Designing a nanobody against the Pectinatus UPF0122 protein

The target was UPF0122 protein EDC37_107132 from Pectinatus, with the sequence: MLDNFLRLSMLFDFYGALLTEKQQDCLRMHLYQDLSLSEIASLMNISRQAAYDTLHRCEIILENYEMRLNAVEKNKLFRESLKKILTDVESLRENFQVEKLDNVETKIKKMLNC

The starting nanobody, numbered sequentially along its chain, was: QWQLVESGGGLVQAGGSLRLSCTASGFTFSTYIMGWYRQTAGNEREWVALINPRGRTNYADSVKGRFTISRDNAKNTVYLQMNSLKPEDTAVYYCTAIKLEEGIEGPTQYWGQGTPVTVSS

All structures and changes in binding described here came from computation, not from experiment.

The first mutant had isoleucine in place of Leu100 and leucine in place of Glu101, both in the binder's CDR3 loop. Leu100 had rested against the target's Phe5, Leu31 and Tyr32, while Glu101 only grazed Tyr32. Predicted affinity decreased sharply, and the starting design remained the running best. The mutant could not be placed reliably on the target. Isoleucine branches closer to the backbone than leucine and may have fitted this hydrophobic patch poorly, though either substitution could have been responsible.

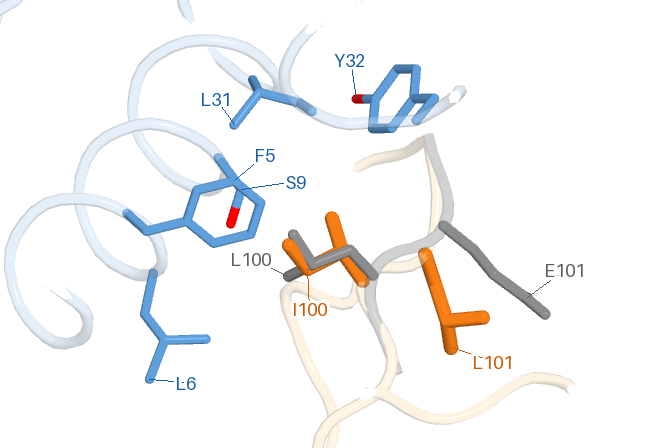
Isoleucine in place of Leu100 and leucine in place of Glu101 near target Phe5, Leu31 and Tyr32, with old side chains gray, new ones orange and target residues blue. Dashes in these pictures mark polar contacts in a single prediction; the text follows the consensus of the predictions, so the two can differ.

The second mutant altered CDR2, with lysine in place of Arg54 and glycine in place of Asn58. Arg54 had hydrogen-bonded with target Asp34 and formed a salt bridge with Glu39; Asn58 lay against target Asp3 and Phe5. There was a large decrease in predicted affinity, and no convincing complex emerged. Lysine keeps the charge but lacks arginine's broad hydrogen-bonding group, while glycine removes a side chain and loosens the backbone. Either loss might have mattered.

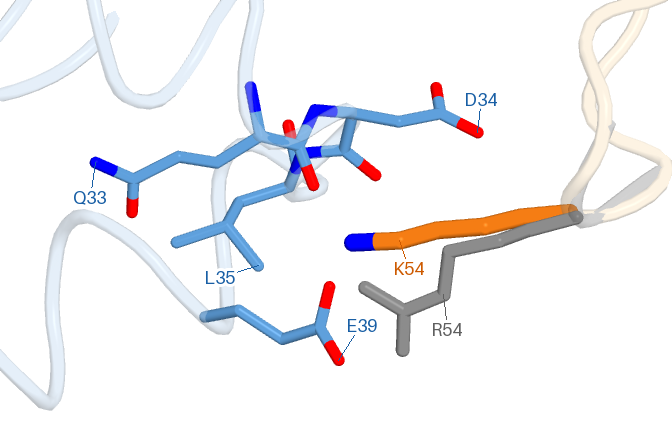
Lysine in place of Arg54, overlaid on the earlier pose near target Asp34 and Glu39.

Next came leucine in place of Arg54, the partner of target Asp34 and Glu39, with arginine in place of Gly106, which brushed target Asp13. Predicted affinity decreased steeply, leaving the binding mode uncertain. Leucine cannot form a salt bridge, and a large residue at 106 may also have disturbed CDR3.

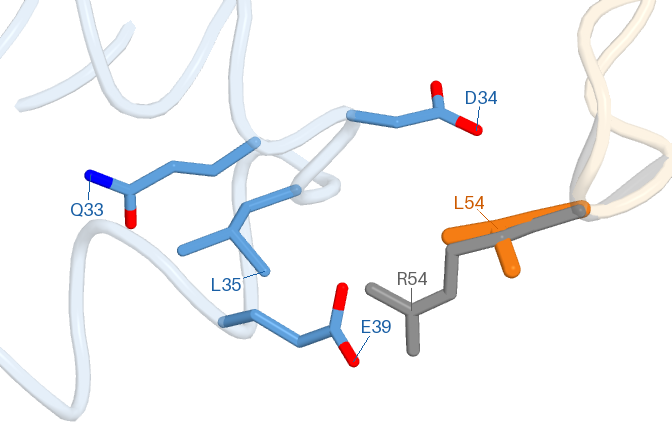
Leucine in place of Arg54, overlaid on the earlier pose near target Asp34 and Glu39.

The fourth mutant combined phenylalanine in place of Arg56 with tryptophan in place of Glu101. Arg56 had made a salt bridge to target Asp34 and a hydrogen bond to the Leu35 backbone; Glu101 scarcely reached target Tyr32. The pair greatly decreased predicted affinity. With no dependable model of the complex, the cost of the lost charges could not be separated from that of the added rings.

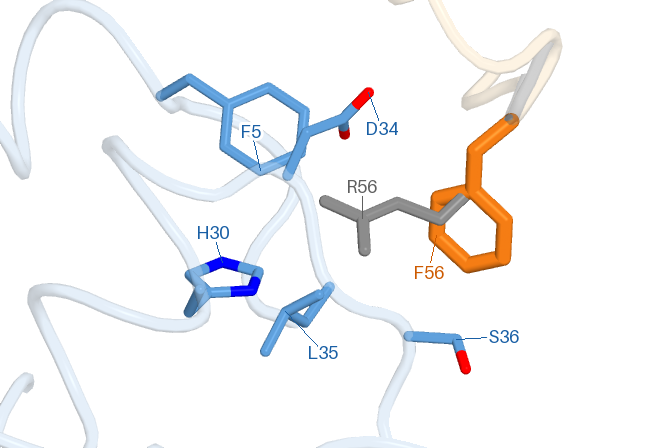
Phenylalanine in place of Arg56, overlaid on the earlier pose near target Asp34, Leu35 and Ser36.

Tyrosine in place of Arg54 was then tried alone, again facing target Asp34 and Glu39. Predicted affinity decreased markedly, and no clear binding position was found. This single substitution suggested that arginine itself mattered here, probably because a neutral ring cannot complement two acidic residues as a positive charge can.

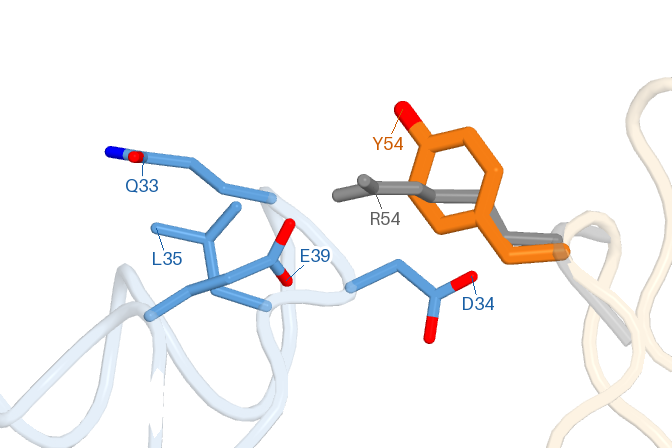
Tyrosine in place of Arg54, overlaid on the earlier pose near target Asp34 and Glu39.

The sixth mutant put histidine in place of Tyr59, a CDR2 residue in marginal contact with target Asp3. The decrease in predicted affinity was large, and the modelled complex was unreliable. So slight an original contact did not explain the result.

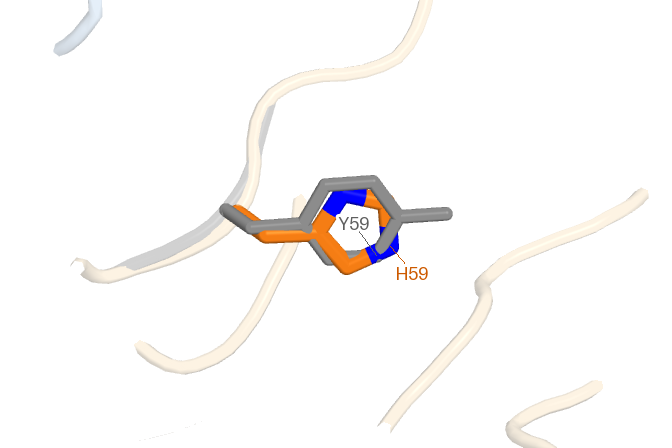
Histidine in place of Tyr59, overlaid on the earlier pose, with no target residue close enough to draw.

The seventh carried tyrosine in place of Glu102 and serine in place of Pro107. Glu102 had sat among target Phe12, Arg28 and Tyr32, pairing its charge with Arg28, while Pro107 leaned on target Leu6 and Met10. Predicted affinity decreased heavily, with no trustworthy structure to inspect. Losing the salt bridge, or the stiffness and nonpolar surface of proline, could each have contributed.

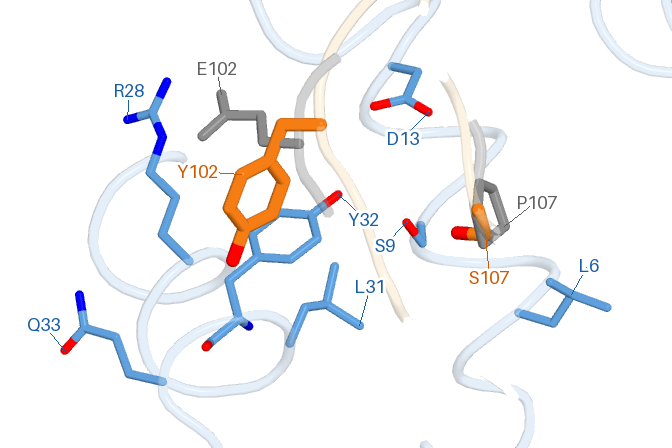
Tyrosine in place of Glu102 and serine in place of Pro107, overlaid on the earlier pose near target Leu6, Arg28 and Tyr32.

The eighth had alanine in place of Ile98, a CDR3 residue that only grazed target Leu6. Predicted affinity increased greatly, and this mutant became the running best. Ala98 settled against target Leu2. Elsewhere, binder Leu100 gained target Leu6, binder Trp47 shifted from target Asp3 to Met1, and binder Ile33 lost target Phe5. These scattered changes suggested that removing bulk let the target's N-terminal end seat more comfortably.

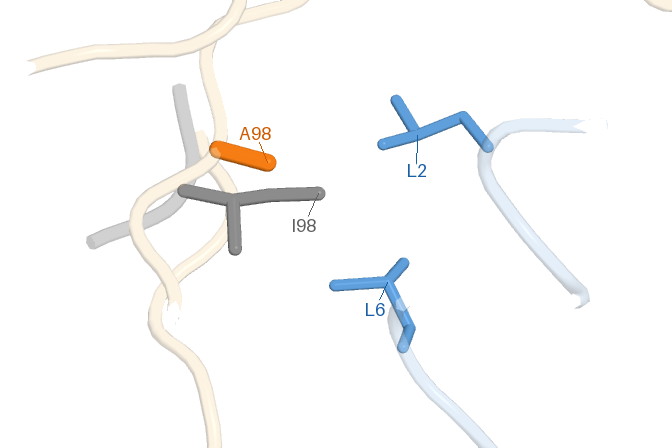
Alanine in place of Ile98, beside target Leu2 and Leu6.

With Ala98 carried forward, phenylalanine went in place of Leu100, which now touched target Phe5, Leu6, Leu31 and Tyr32. A sharp decrease in predicted affinity followed, and the binder's placement became uncertain. The rigid ring was probably a poor match for a site that accommodated leucine, although both are hydrophobic.

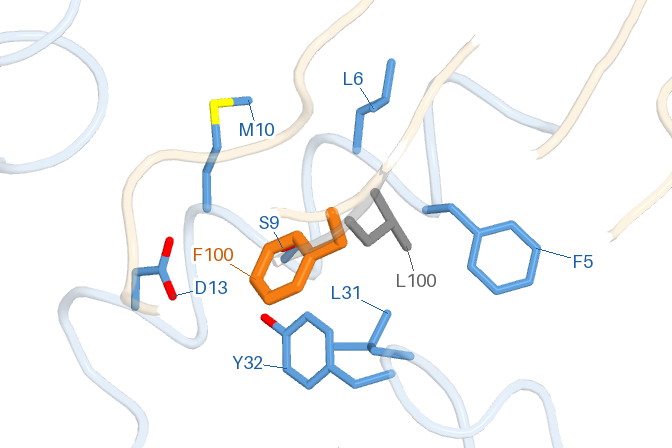
Phenylalanine in place of Leu100, overlaid on the earlier pose among target Phe5, Leu6, Leu31 and Tyr32.

The tenth mutant had glutamate in place of Arg54 and glutamine in place of Arg56. These arginines had formed salt bridges with target Glu39 and Asp34, respectively. Predicted affinity decreased greatly. The binder was modelled in a different position, with Glu54 pairing with target Arg68 and Gln56 hydrogen-bonding to the backbone of target Met67. Exchanging two positive charges for a negative one likely made the original acidic patch unfavorable.

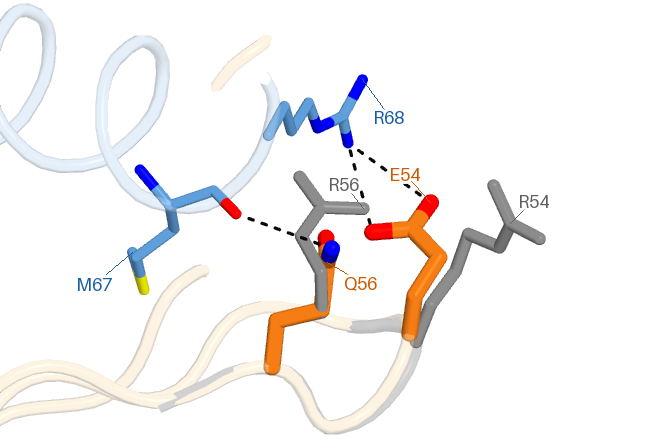
Glutamate in place of Arg54 and glutamine in place of Arg56 near target Met67 and Arg68, with the old binder overlaid on the new pose.

Lysine in place of Pro53 was then paired with arginine in place of Leu100. Pro53 had skimmed target Asp34, and Leu100 occupied the hydrophobic patch around target Phe5 and Leu31. Predicted affinity showed a steep decrease, without a well-defined complex. Burying a charge among nonpolar residues was a plausible cost, though removing proline might also have reshaped CDR2.

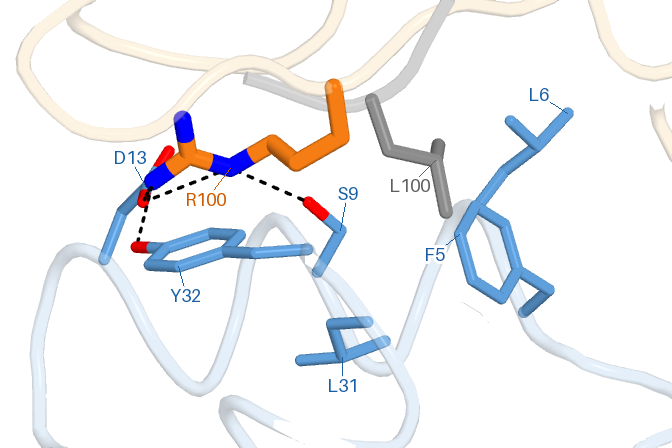
Arginine in place of Leu100, near target Phe5, Leu6, Leu31 and Tyr32.

The twelfth mutant had only serine in place of Arg56. In the running best, this arginine lay along target Asp34, Leu35 and Ser36, bonding to both the backbone and the charged side chain of Asp34. Predicted affinity decreased sharply, and no reliable arrangement was found. Serine, short and neutral, presumably replaced neither the packing nor the charge pair.

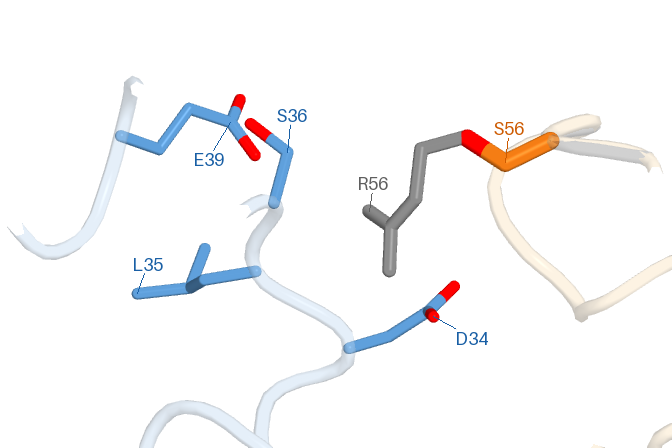
Serine in place of Arg56, overlaid on the earlier pose near target Asp34, Leu35 and Ser36.

Methionine in place of Arg56 followed, facing the same target stretch from Asp34 to Ser36. It caused a large decrease in predicted affinity and left the new contacts unresolved. A long, flexible side chain was apparently no substitute for arginine in this version of the loop.

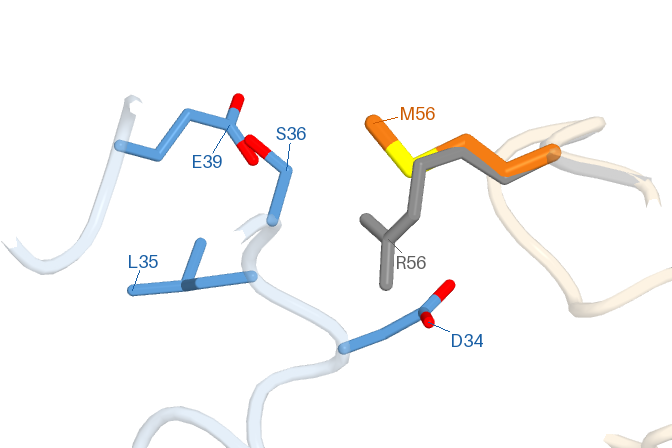
Methionine in place of Arg56, overlaid on the earlier pose near target Asp34, Leu35 and Ser36.

The fourteenth mutant put threonine in place of Asn52, a CDR2 residue that touched and hydrogen-bonded to target Asp34. Predicted affinity increased, so Thr52 joined Ala98 in the running best. Threonine made the same kinds of contact with Asp34, which left the gain unexplained. Its shorter, branched side chain may have held the hydrogen bond or the loop more steadily.

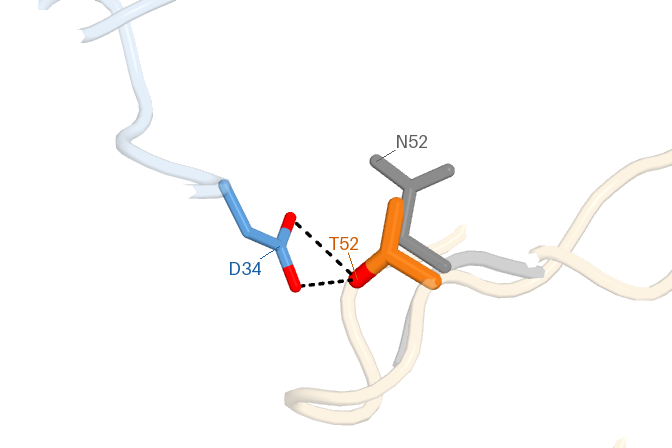
Threonine in place of Asn52, beside target Asp34.

On that background came leucine in place of Arg56, which had kept its salt bridge to target Asp34 and hydrogen-bonded to the backbones of Asp34 and Leu35. Predicted affinity was essentially unchanged, and the running best kept arginine. Leu56 merely rested on target Ser36, so the salt bridge appeared dispensable here. Leucine might have suited the site better than serine or methionine, or Thr52 might have made the loop more tolerant; these mutants could not distinguish the two explanations.

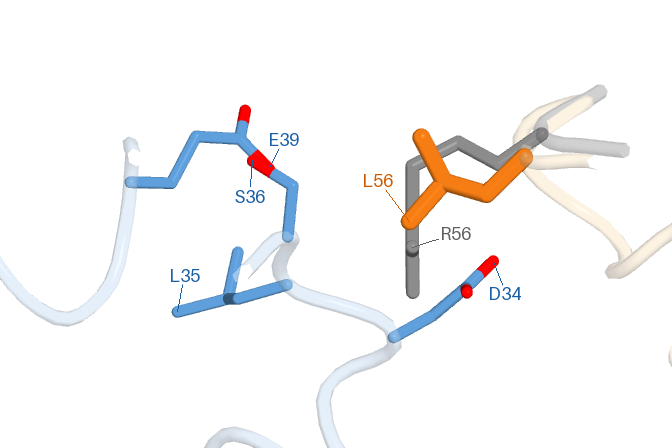
Leucine in place of Arg56, near target Asp34, Leu35 and Ser36.

Phenylalanine in place of Leu100 was next tried with Thr52 present, the leucine still lying among target Phe5, Leu6, Leu31 and Tyr32. The result was a large decrease in predicted affinity. The ring retained Phe5, Leu6 and Tyr32 but exchanged Leu31 for target Ser9, while binder Ile33 regained target Phe5. Trading a hydrophobic neighbor for a polar one supported the idea that the ring was the wrong shape for this site.

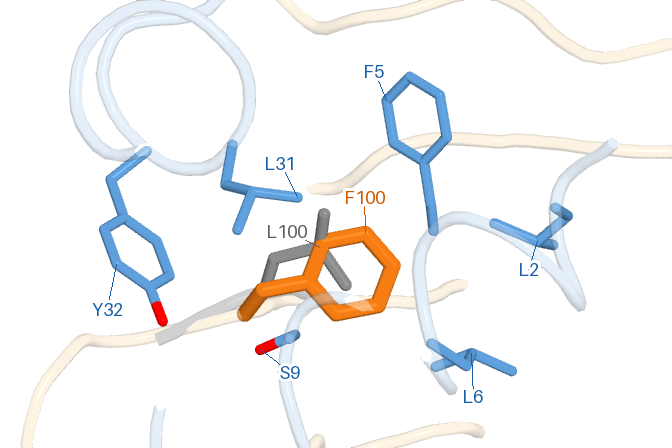
Phenylalanine in place of Leu100, among target Phe5, Leu6, Ser9, Leu31 and Tyr32.

The seventeenth mutant had tyrosine in place of Asn58 and tyrosine in place of Glu105. Asn58 by then touched target Met1, whereas Glu105 had no consistent partner. Predicted affinity increased, and both tyrosines entered the running best. Tyr58 stayed against Met1. Tyr105 lay on target Asp13 and Phe14, hydrogen-bonded to the Asp13 backbone, and used its own backbone to bond with target Asp13 and Asn75. The backbone of binder Ile104 also bonded to Asp13, while binder Tyr37 lost its packing against target Asp3. The new CDR3 contacts offered a plausible explanation, but neither substitution was tested alone.

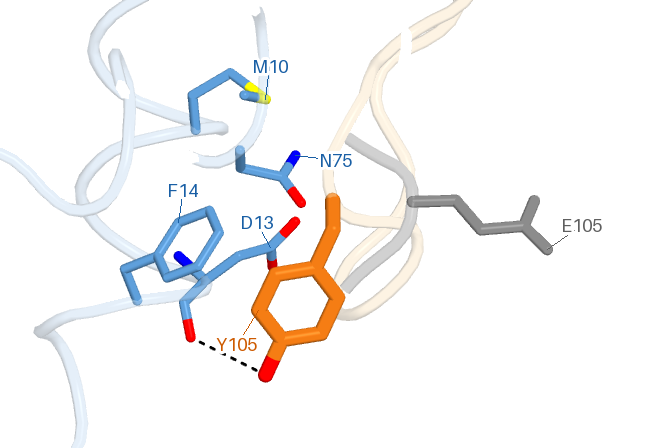
Tyrosine in place of Glu105, near target Met10, Asp13, Phe14 and Asn75.

Glycine then went in place of Glu101, which lightly touched target Ser9, Asp13 and Tyr32. Predicted affinity decreased, and glutamate was retained. The Gly101 backbone hydrogen-bonded to Ser9, which binder Leu100 now also touched. However, binder Arg56 lost its salt bridge and hydrogen bond to target Asp34, and binder Glu102 lost target Phe12. Glycine's flexibility may have altered CDR3 and shifted how the whole binder sat.

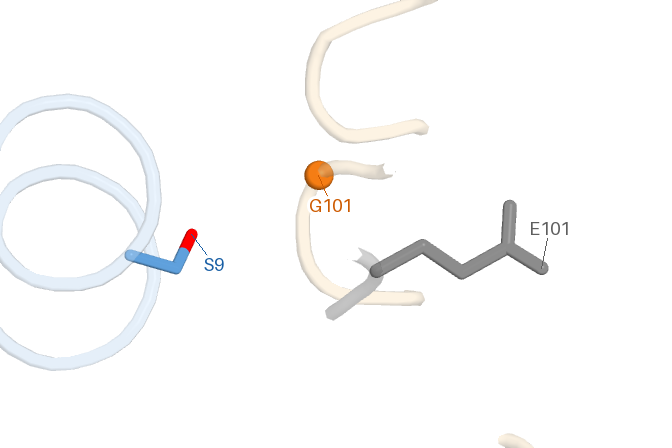
Glycine in place of Glu101 beside target Ser9, with the old binder overlaid on the new pose.

Another mutant put valine in place of Ala98, the neighbor of target Leu2. Predicted affinity held about level, and alanine stayed. Val98 reached both Leu2 and Leu6 of the target, and binder Tyr58 gained target Phe5, but binder Pro107 lost target Leu6 and Met10. The gains and losses seemed to cancel, suggesting that there was room for valine, though less for the larger isoleucine.

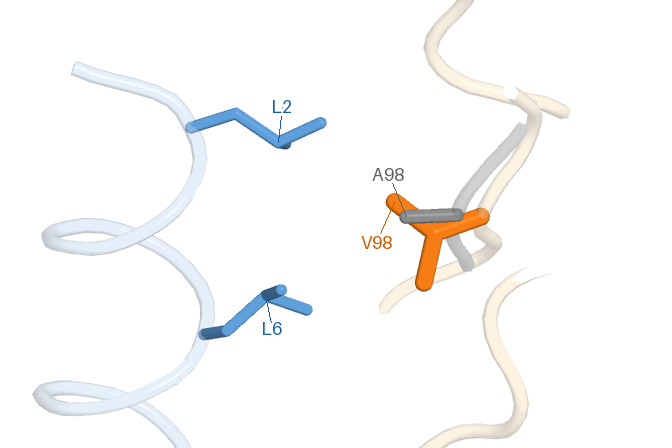
Valine in place of Ala98, beside target Leu2 and Leu6.

The best design overall was the seventeenth mutant, carrying Thr52, Tyr58, Ala98 and Tyr105. Its interface was modelled with confidence, and its predicted affinity was far above that of the starting nanobody. Its sequence was: QWQLVESGGGLVQAGGSLRLSCTASGFTFSTYIMGWYRQTAGNEREWVALITPRGRTYYADSVKGRFTISRDNAKNTVYLQMNSLKPEDTAVYYCTAAKLEEGIYGPTQYWGQGTPVTVSS

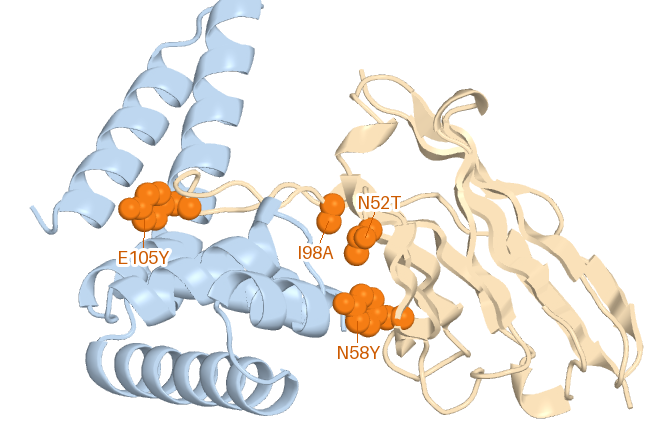
The whole final complex, with the target pale blue, the binder pale orange and side chains that differ from the start as orange spheres.

Taken together, the predictions favored a closely fitted hydrophobic center. Binder position 100 preferred leucine against target Phe5, Leu6, Leu31 and Tyr32, and position 98 preferred a small nonpolar residue, alanine or valine, beside target Leu2. Around them, binder Ile33, Tyr37, Trp47, Leu50 and Tyr58 covered the target's N-terminal residues, and Pro107 met target Leu6 and Met10.

Beyond that center, the predictions favored matched polar groups: threonine at binder position 52 for target Asp34, and arginine at 54 for Asp34 and Glu39. The best design also had glutamate at 102 facing target Arg28 and tyrosine at 105 against target Asp13 and Phe14, although these positions were varied only in double mutants. Arginine was the safer choice at 56, with leucine tolerated in a design containing Thr52.

The predictions argued against isoleucine at 98, phenylalanine at 100 and any tested replacement of Arg54. They also disfavored histidine at 59 and glycine at 101, a reminder that a binder residue with little target contact was not necessarily free to change.